Target, an HTH MarR-type domain-containing protein: MTRHDDLQTLLLAVHALTRVAALDTQTDAPAAQWRTLTLLRDHGPQRLGDLATLSRVTQPGMTRLVHQMDEAGLVERRRLPDDSRVSVIAATAKGLDALAGWYEQFRAALAPHVADLSEREWDAVGVAAAALSLRVGMAPTSAGRNETTDDEDDADPTEDRGAPTGSAEEQEVVR

Starting minibinder, 71 residues: PTLKQKLIEVIEEKLPDYTPEAKEIFLSAAEGLPEDATEEEAEMASLRAAAKLGLDSFDVYDIIGEVRKRQ

The target site combines helical residues, including H15, R19, A22, L23, R35, R64 and F106, with loop residues such as R56, V57 and T58. All structures and binding outcomes here come from computer modelling, not measurement. Mutations are always in the binder, and the starting design is the first lead.

## Candidate 1

What do E43->M and F58->V do? In the binder's third helix, E43 hydrogen-bonds to target H15 and salt-bridges to R19; in its fourth, F58 packs against target A22, W102 and F106.

Prediction: The pair is predicted to impair binding severely, and no reliable pose emerges. Methionine lacks the charge and valine the reach, so either could be responsible.

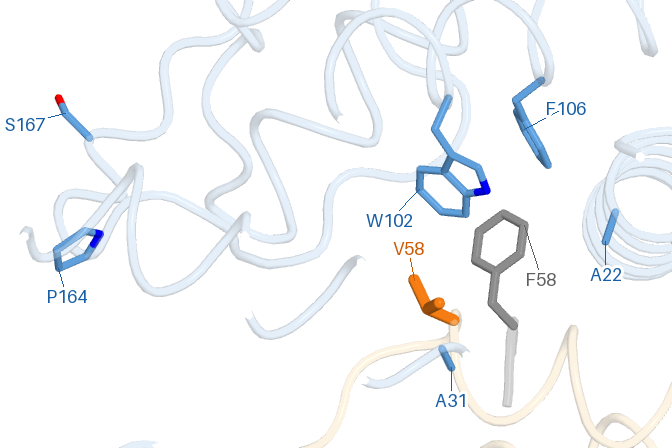
F58->V near target A22, W102 and F106, with the old side chain gray, the new one orange and target residues blue. In every panel, a dashed line is a polar contact in that particular model; a bond that most other predictions lack is treated as absent in the text.

## Candidate 2

How do the loop mutations Y18->V and L55->M fare? Y18 rests against target R56 and V57, and L55 against R56.

Prediction: This is expected to be a much weaker binder, with no dependable placement. Packing around target R56 may need the original shapes.

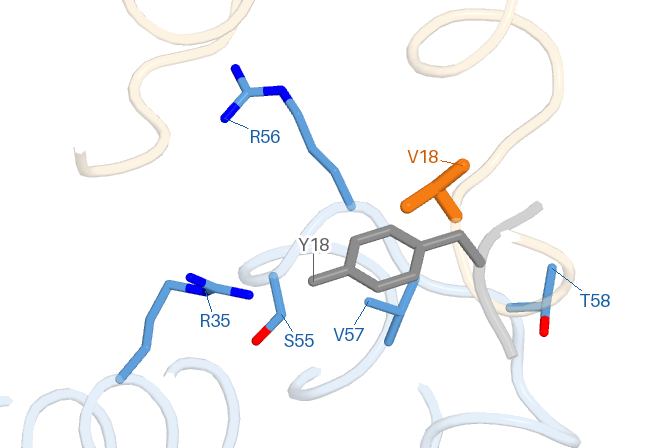
Y18->V beside target R56, V57 and T58.

## Candidate 3

What about I64->L and R68->Y in the fourth helix? I64 grazes target L23, while R68 leans on L23 near the similarly charged R19.

Prediction: Predicted binding is essentially unchanged, so the current lead stays. L64 makes no lasting contact and Y68 only brushes target R19. Lost packing may offset the relief of charge repulsion.

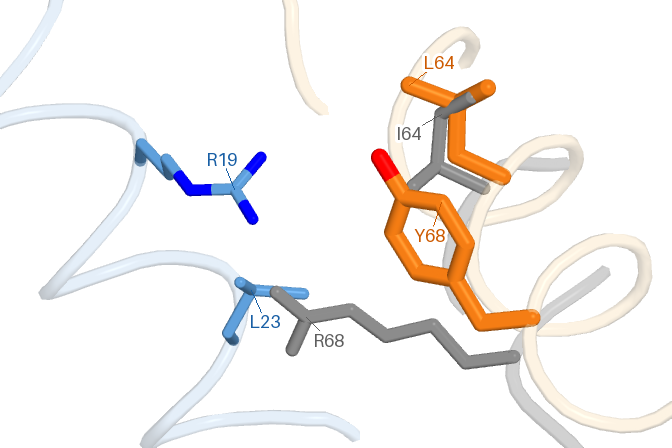
R68->Y and I64->L with target R19 and L23.

## Candidate 4

What follows from D17->R, Y18->F, F58->L and D59->E? Loop residue D17 hydrogen-bonds through its backbone to target T58 and salt-bridges to R64. Y18 lies against target R56 and V57, F58 meets the hydrophobic patch around F106, and D59 pairs with R35.

Prediction: The set is predicted to diminish binding sharply, leaving the pose uncertain. Placing arginine opposite target R64 is a plausible cause, though it is not tested alone.

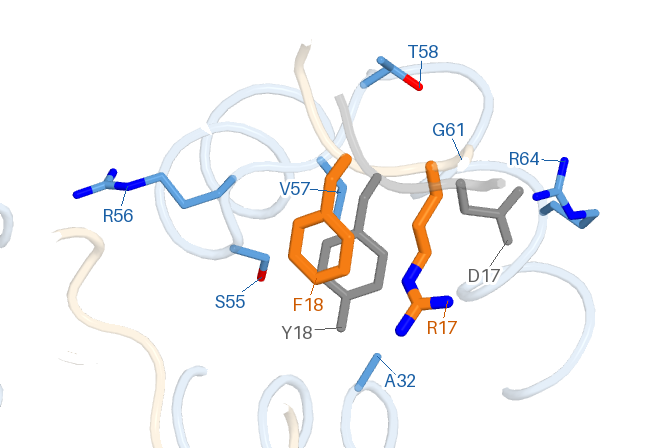
D17->R and Y18->F near target V57, T58 and R64.

## Candidate 5

What happens with Y61->F and R68->L? In the fourth helix, Y61 covers target R19, A22 and L23 and makes a backbone hydrogen bond with Q26; R68 touches L23.

Prediction: These are expected to reduce affinity. F61 packs on target H15, T18, R19 and A22, losing L23 and Q26, while L68 barely reaches R19 and L23. Binder Y18 also leaves target V57, suggesting a shifted fit.

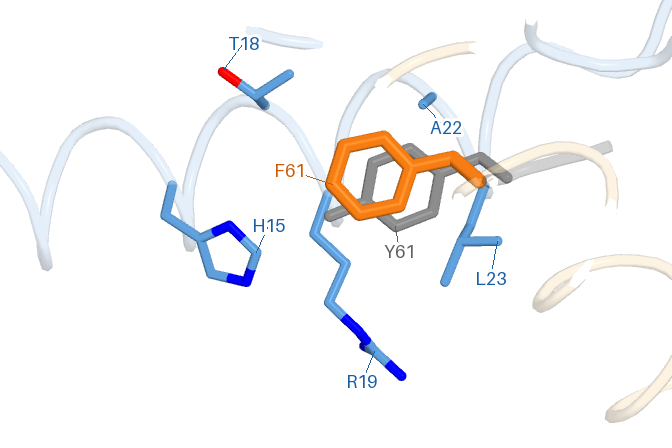
Y61->F among target H15, T18, R19, A22 and L23.

## Candidate 6

What is the effect of Y18->E, T19->G, S57->P and R68->L? Y18 and T19 hold the target's R56–V57 stretch, T19 through a backbone hydrogen bond. S57 skims target T18, and R68 contacts L23.

Prediction: The combination is predicted to weaken binding greatly, and the model finds no convincing pose. Losing the aromatic ring and adding a flexible glycine may loosen the binder's loop.

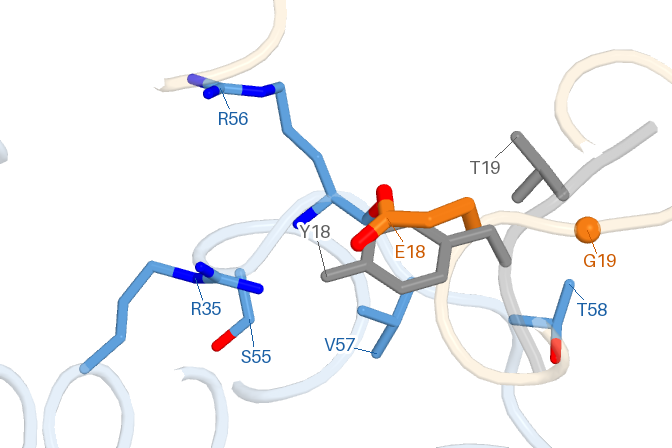
Y18->E and T19->G alongside target R56, V57 and T58.

## Candidate 7

How does the binder respond to D17->Y, E43->W, L47->R and I64->E? D17 and E43 pair with target R64 and R19 respectively, L47 packs against H15, and I64 lightly touches L23.

Prediction: A far weaker binder is expected, without a settled pose. Replacing acids with bulky aromatics probably forfeits their salt bridges, and R47 adds positive charge to an already basic region.

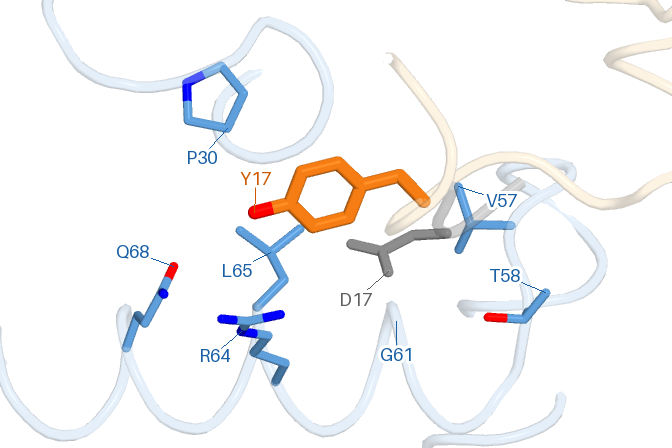
D17->Y near target T58, G61 and R64.

## Candidate 8

What comes of L53->I and R68->Q? L53, in the third helix, packs against target R56 and hydrogen-bonds to it through the backbone; R68 rests on L23.

Prediction: Together they are predicted to impair binding. I53 keeps the hydrogen bond but not the packing, and Q68 merely grazes target R19. Reduced side-chain contact at either position could explain it.

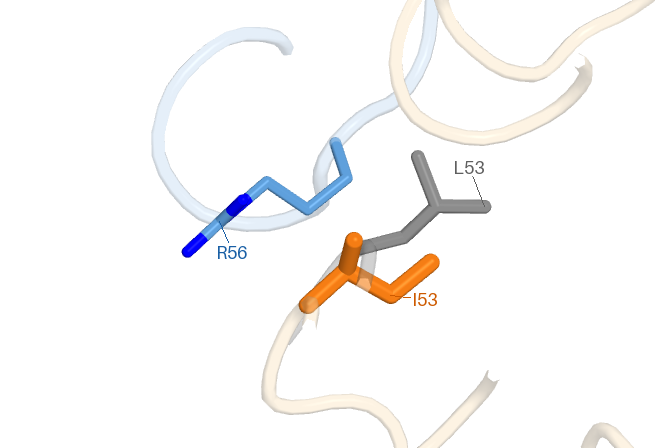
L53->I next to target R56.

## Candidate 9

Where do A22->L and E43->D lead? Binder A22, in the second helix, just reaches target R56, while E43 engages H15 and R19.

Prediction: They are expected to reduce affinity steeply, and no trustworthy pose remains. Aspartate keeps the charge but may be too short, or leucine may crowd target R56.

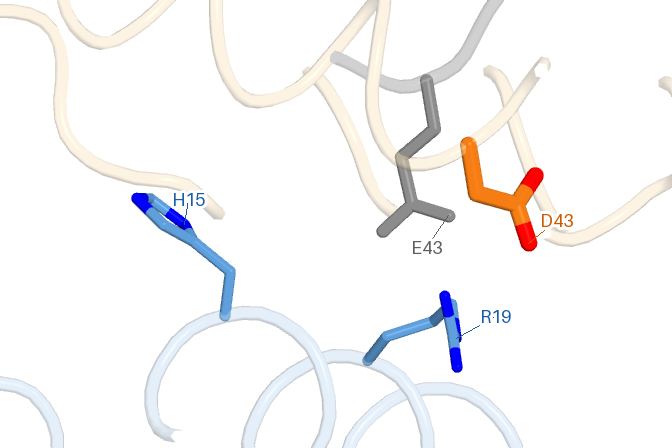
E43->D with target H15 and R19.

## Candidate 10

What do S57->P, D59->T, D62->S and G65->A do to the fourth helix? D59 pairs with target R35, and D62 hydrogen-bonds to the A31 backbone. S57 brushes target T18, and G65 brushes L23 and Q26.

Prediction: The set is predicted to diminish binding. T59 and S62 scarcely touch target A31, and A65 skims L23; binder T19 and Y61 also lose some packing. P57 gains target E169 and the G54 backbone bonds to R35, apparently too little compensation.

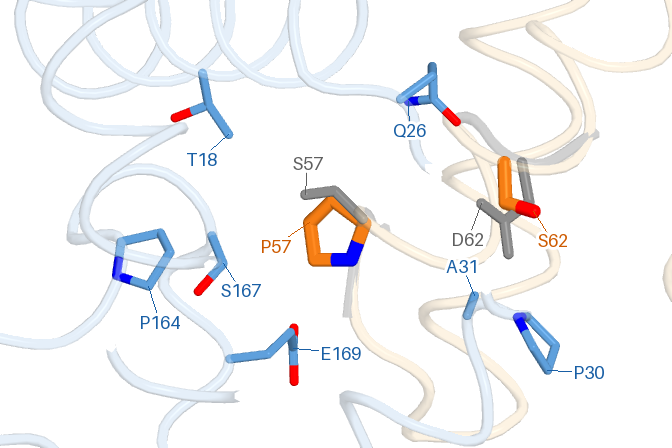
S57->P and D62->S near target T18, A31 and E169.

## Candidate 11

What about K6->L, E12->K, E24->Q and S46->L? These positions span the first three helices, and none has a steady target contact.

Prediction: This is expected to be a stronger binder, and it becomes the current lead with all four mutations. The new residues make no steady contact either, so contacts do not explain the gain. An effect on the binder's fold is possible.

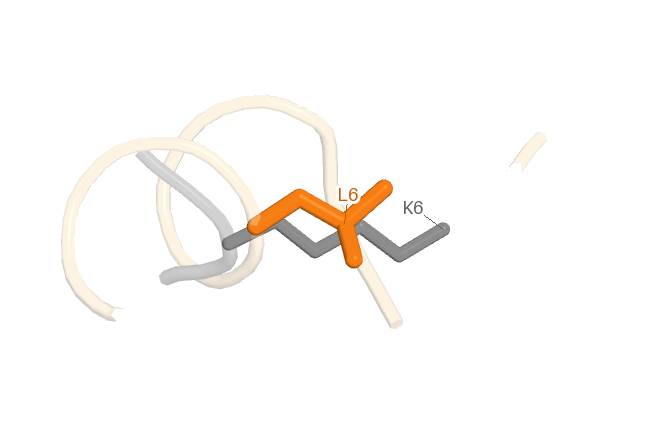
K6->L, with no target residue close enough to draw.

## Candidate 12

How do E40->N, E43->L, L53->D and F58->I fare? E40 has no regular contact, but E43 pairs with target R19, L53 rests on R56, and F58 meets A22, W102 and F106.

Prediction: They are predicted to weaken binding drastically against the current lead, with no credible pose. Losing a salt bridge and an aromatic ring together is a likely reason.

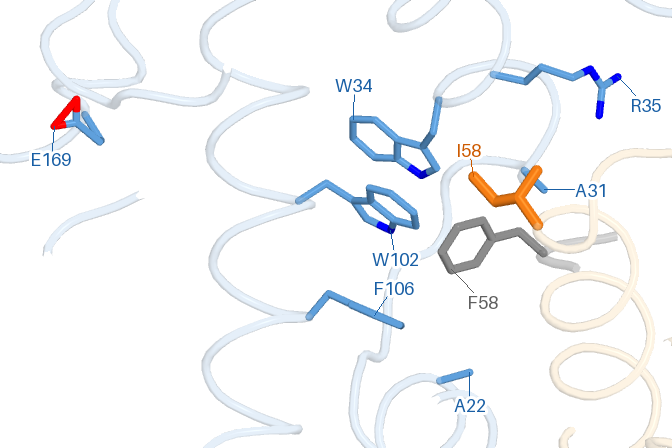
F58->I near target A22, W102 and F106.

## Candidate 13

What is the effect of K14->M and S28->E? They lie in the first and second helices, neither in steady contact with the target.

Prediction: The pair is expected to reduce affinity. Neither replacement gains a lasting contact, so the interface offers no explanation.

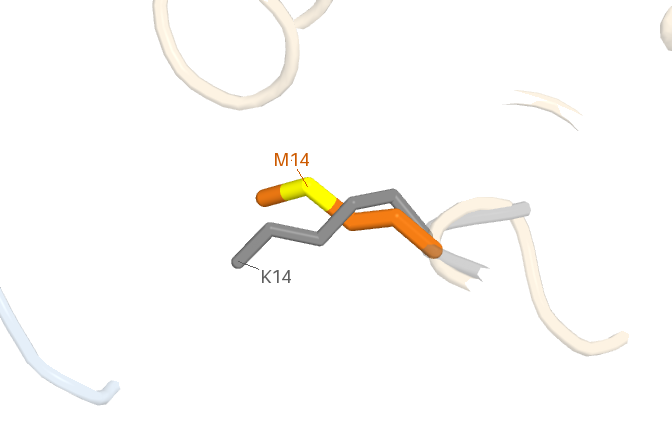
K14->M, with no target residue near enough to show.

## Candidate 14

What happens with P16->K and I25->T? P16 precedes D17 in the loop and I25 sits in the second helix; neither consistently touches the target.

Prediction: These are predicted to improve binding, and both join the current lead. T25 still has no steady contact, and K16 lies near target R64, a like charge that hardly explains a gain. Binder T19 now packs against target R56, so removing proline may let the loop settle better.

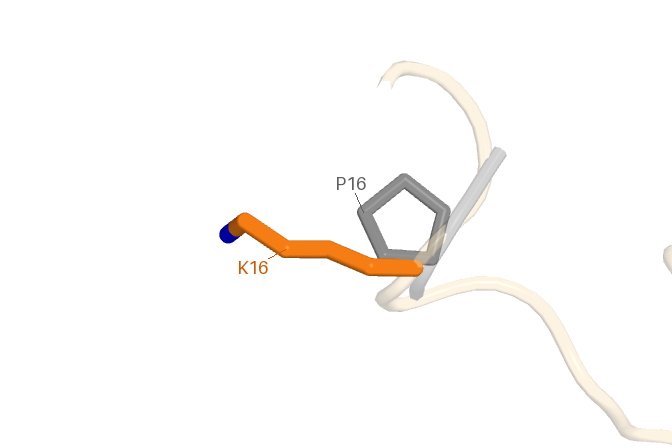
P16->K, with no target residue within drawing range.

## Candidate 15

What follows from E39->A, D56->T, F58->L and R68->T? In the current lead, E39 pairs with target R19 and D56 with R35. F58 contacts target A22, F106, S167 and A168, and R68 sits near R19.

Prediction: A large loss of affinity is expected. The salt bridges from positions 39 and 56 vanish, L58 only grazes target A31, W34 and W102, and T68 brushes L23. Binder Y61 trades target L23 for T18 and D62 gains packing on A31, which seemingly cannot replace the lost charges and ring.

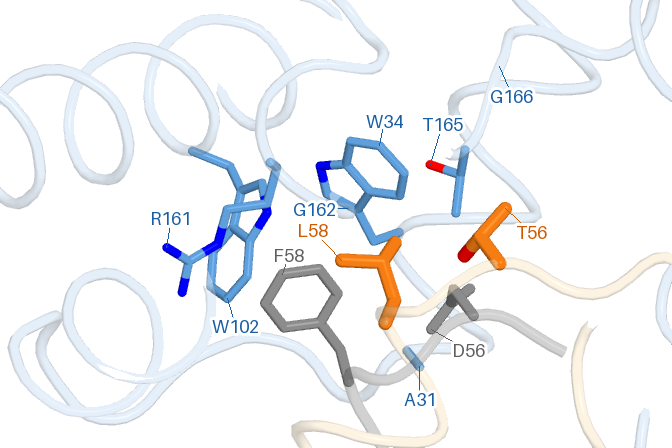
F58->L and D56->T near target A31, W34 and W102.

## Candidate 16

How does the binder respond to D17->E, Y18->E, T19->A and V60->I? D17 engages target T58, G61 and R64; Y18 hydrogen-bonds to R35 and touches V57; T19 holds R56 and V57. V60 has no steady contact.

Prediction: The set is predicted to impair binding heavily, leaving no reliable pose. Even with the charge at position 17 kept, the loop probably needs side chains of particular shapes.

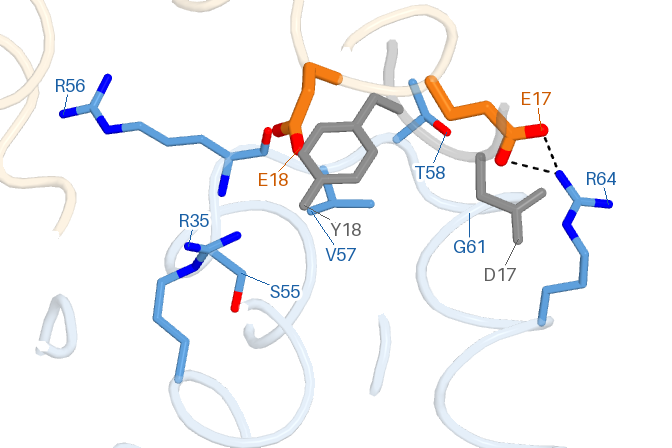
D17->E and Y18->E beside target R35, V57, T58 and R64.

## What does this target want?

The best design is candidate 14, carrying K6->L, E12->K, P16->K, E24->Q, I25->T and S46->L: PTLKQLLIEVIKEKLKDYTPEAKQTFLSAAEGLPEDATEEEAEMALLRAAAKLGLDSFDVYDIIGEVRKRQ

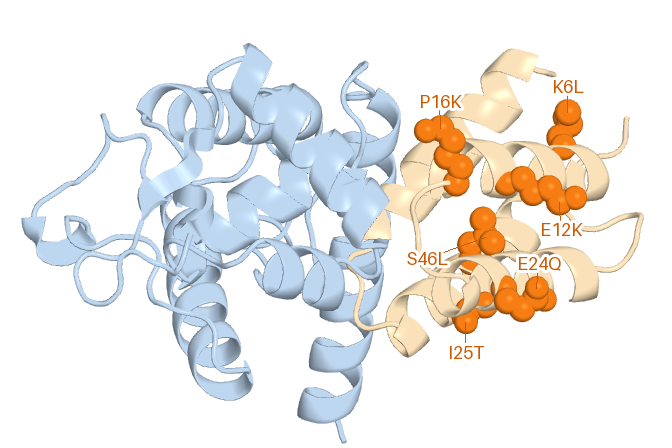
The final complex, with the target pale blue, the binder pale orange and side chains that differ from the start as orange spheres.

It is expected to be a much stronger binder than the start, and its interface is modelled with confidence. Mutations always come in groups, so individual roles remain inferences.

The predictions favor acidic binder residues facing the target's arginines: D17 for R64, E21 for R56, E39 and E43 for R19, and D56 and D59 for R35. They favor keeping the D17–Y18–T19 loop, whose backbone pairs with target R56 and T58, and leucines at 53 and 55 against R56. In the fourth helix, they favor aromatic F58 against target A22 and F106, Y61 across R19, A22 and L23, and D62 bonding to the A31 backbone.

They disfavor combinations that remove those acids, alter their length or replace F58 with an aliphatic residue. Binder positions 64 and 68 tolerate one paired change, but no candidate that removes the charge at 68 shows a gain. The predicted gains come from positions that initially lack steady target contact, though such changes can also be predicted to weaken binding.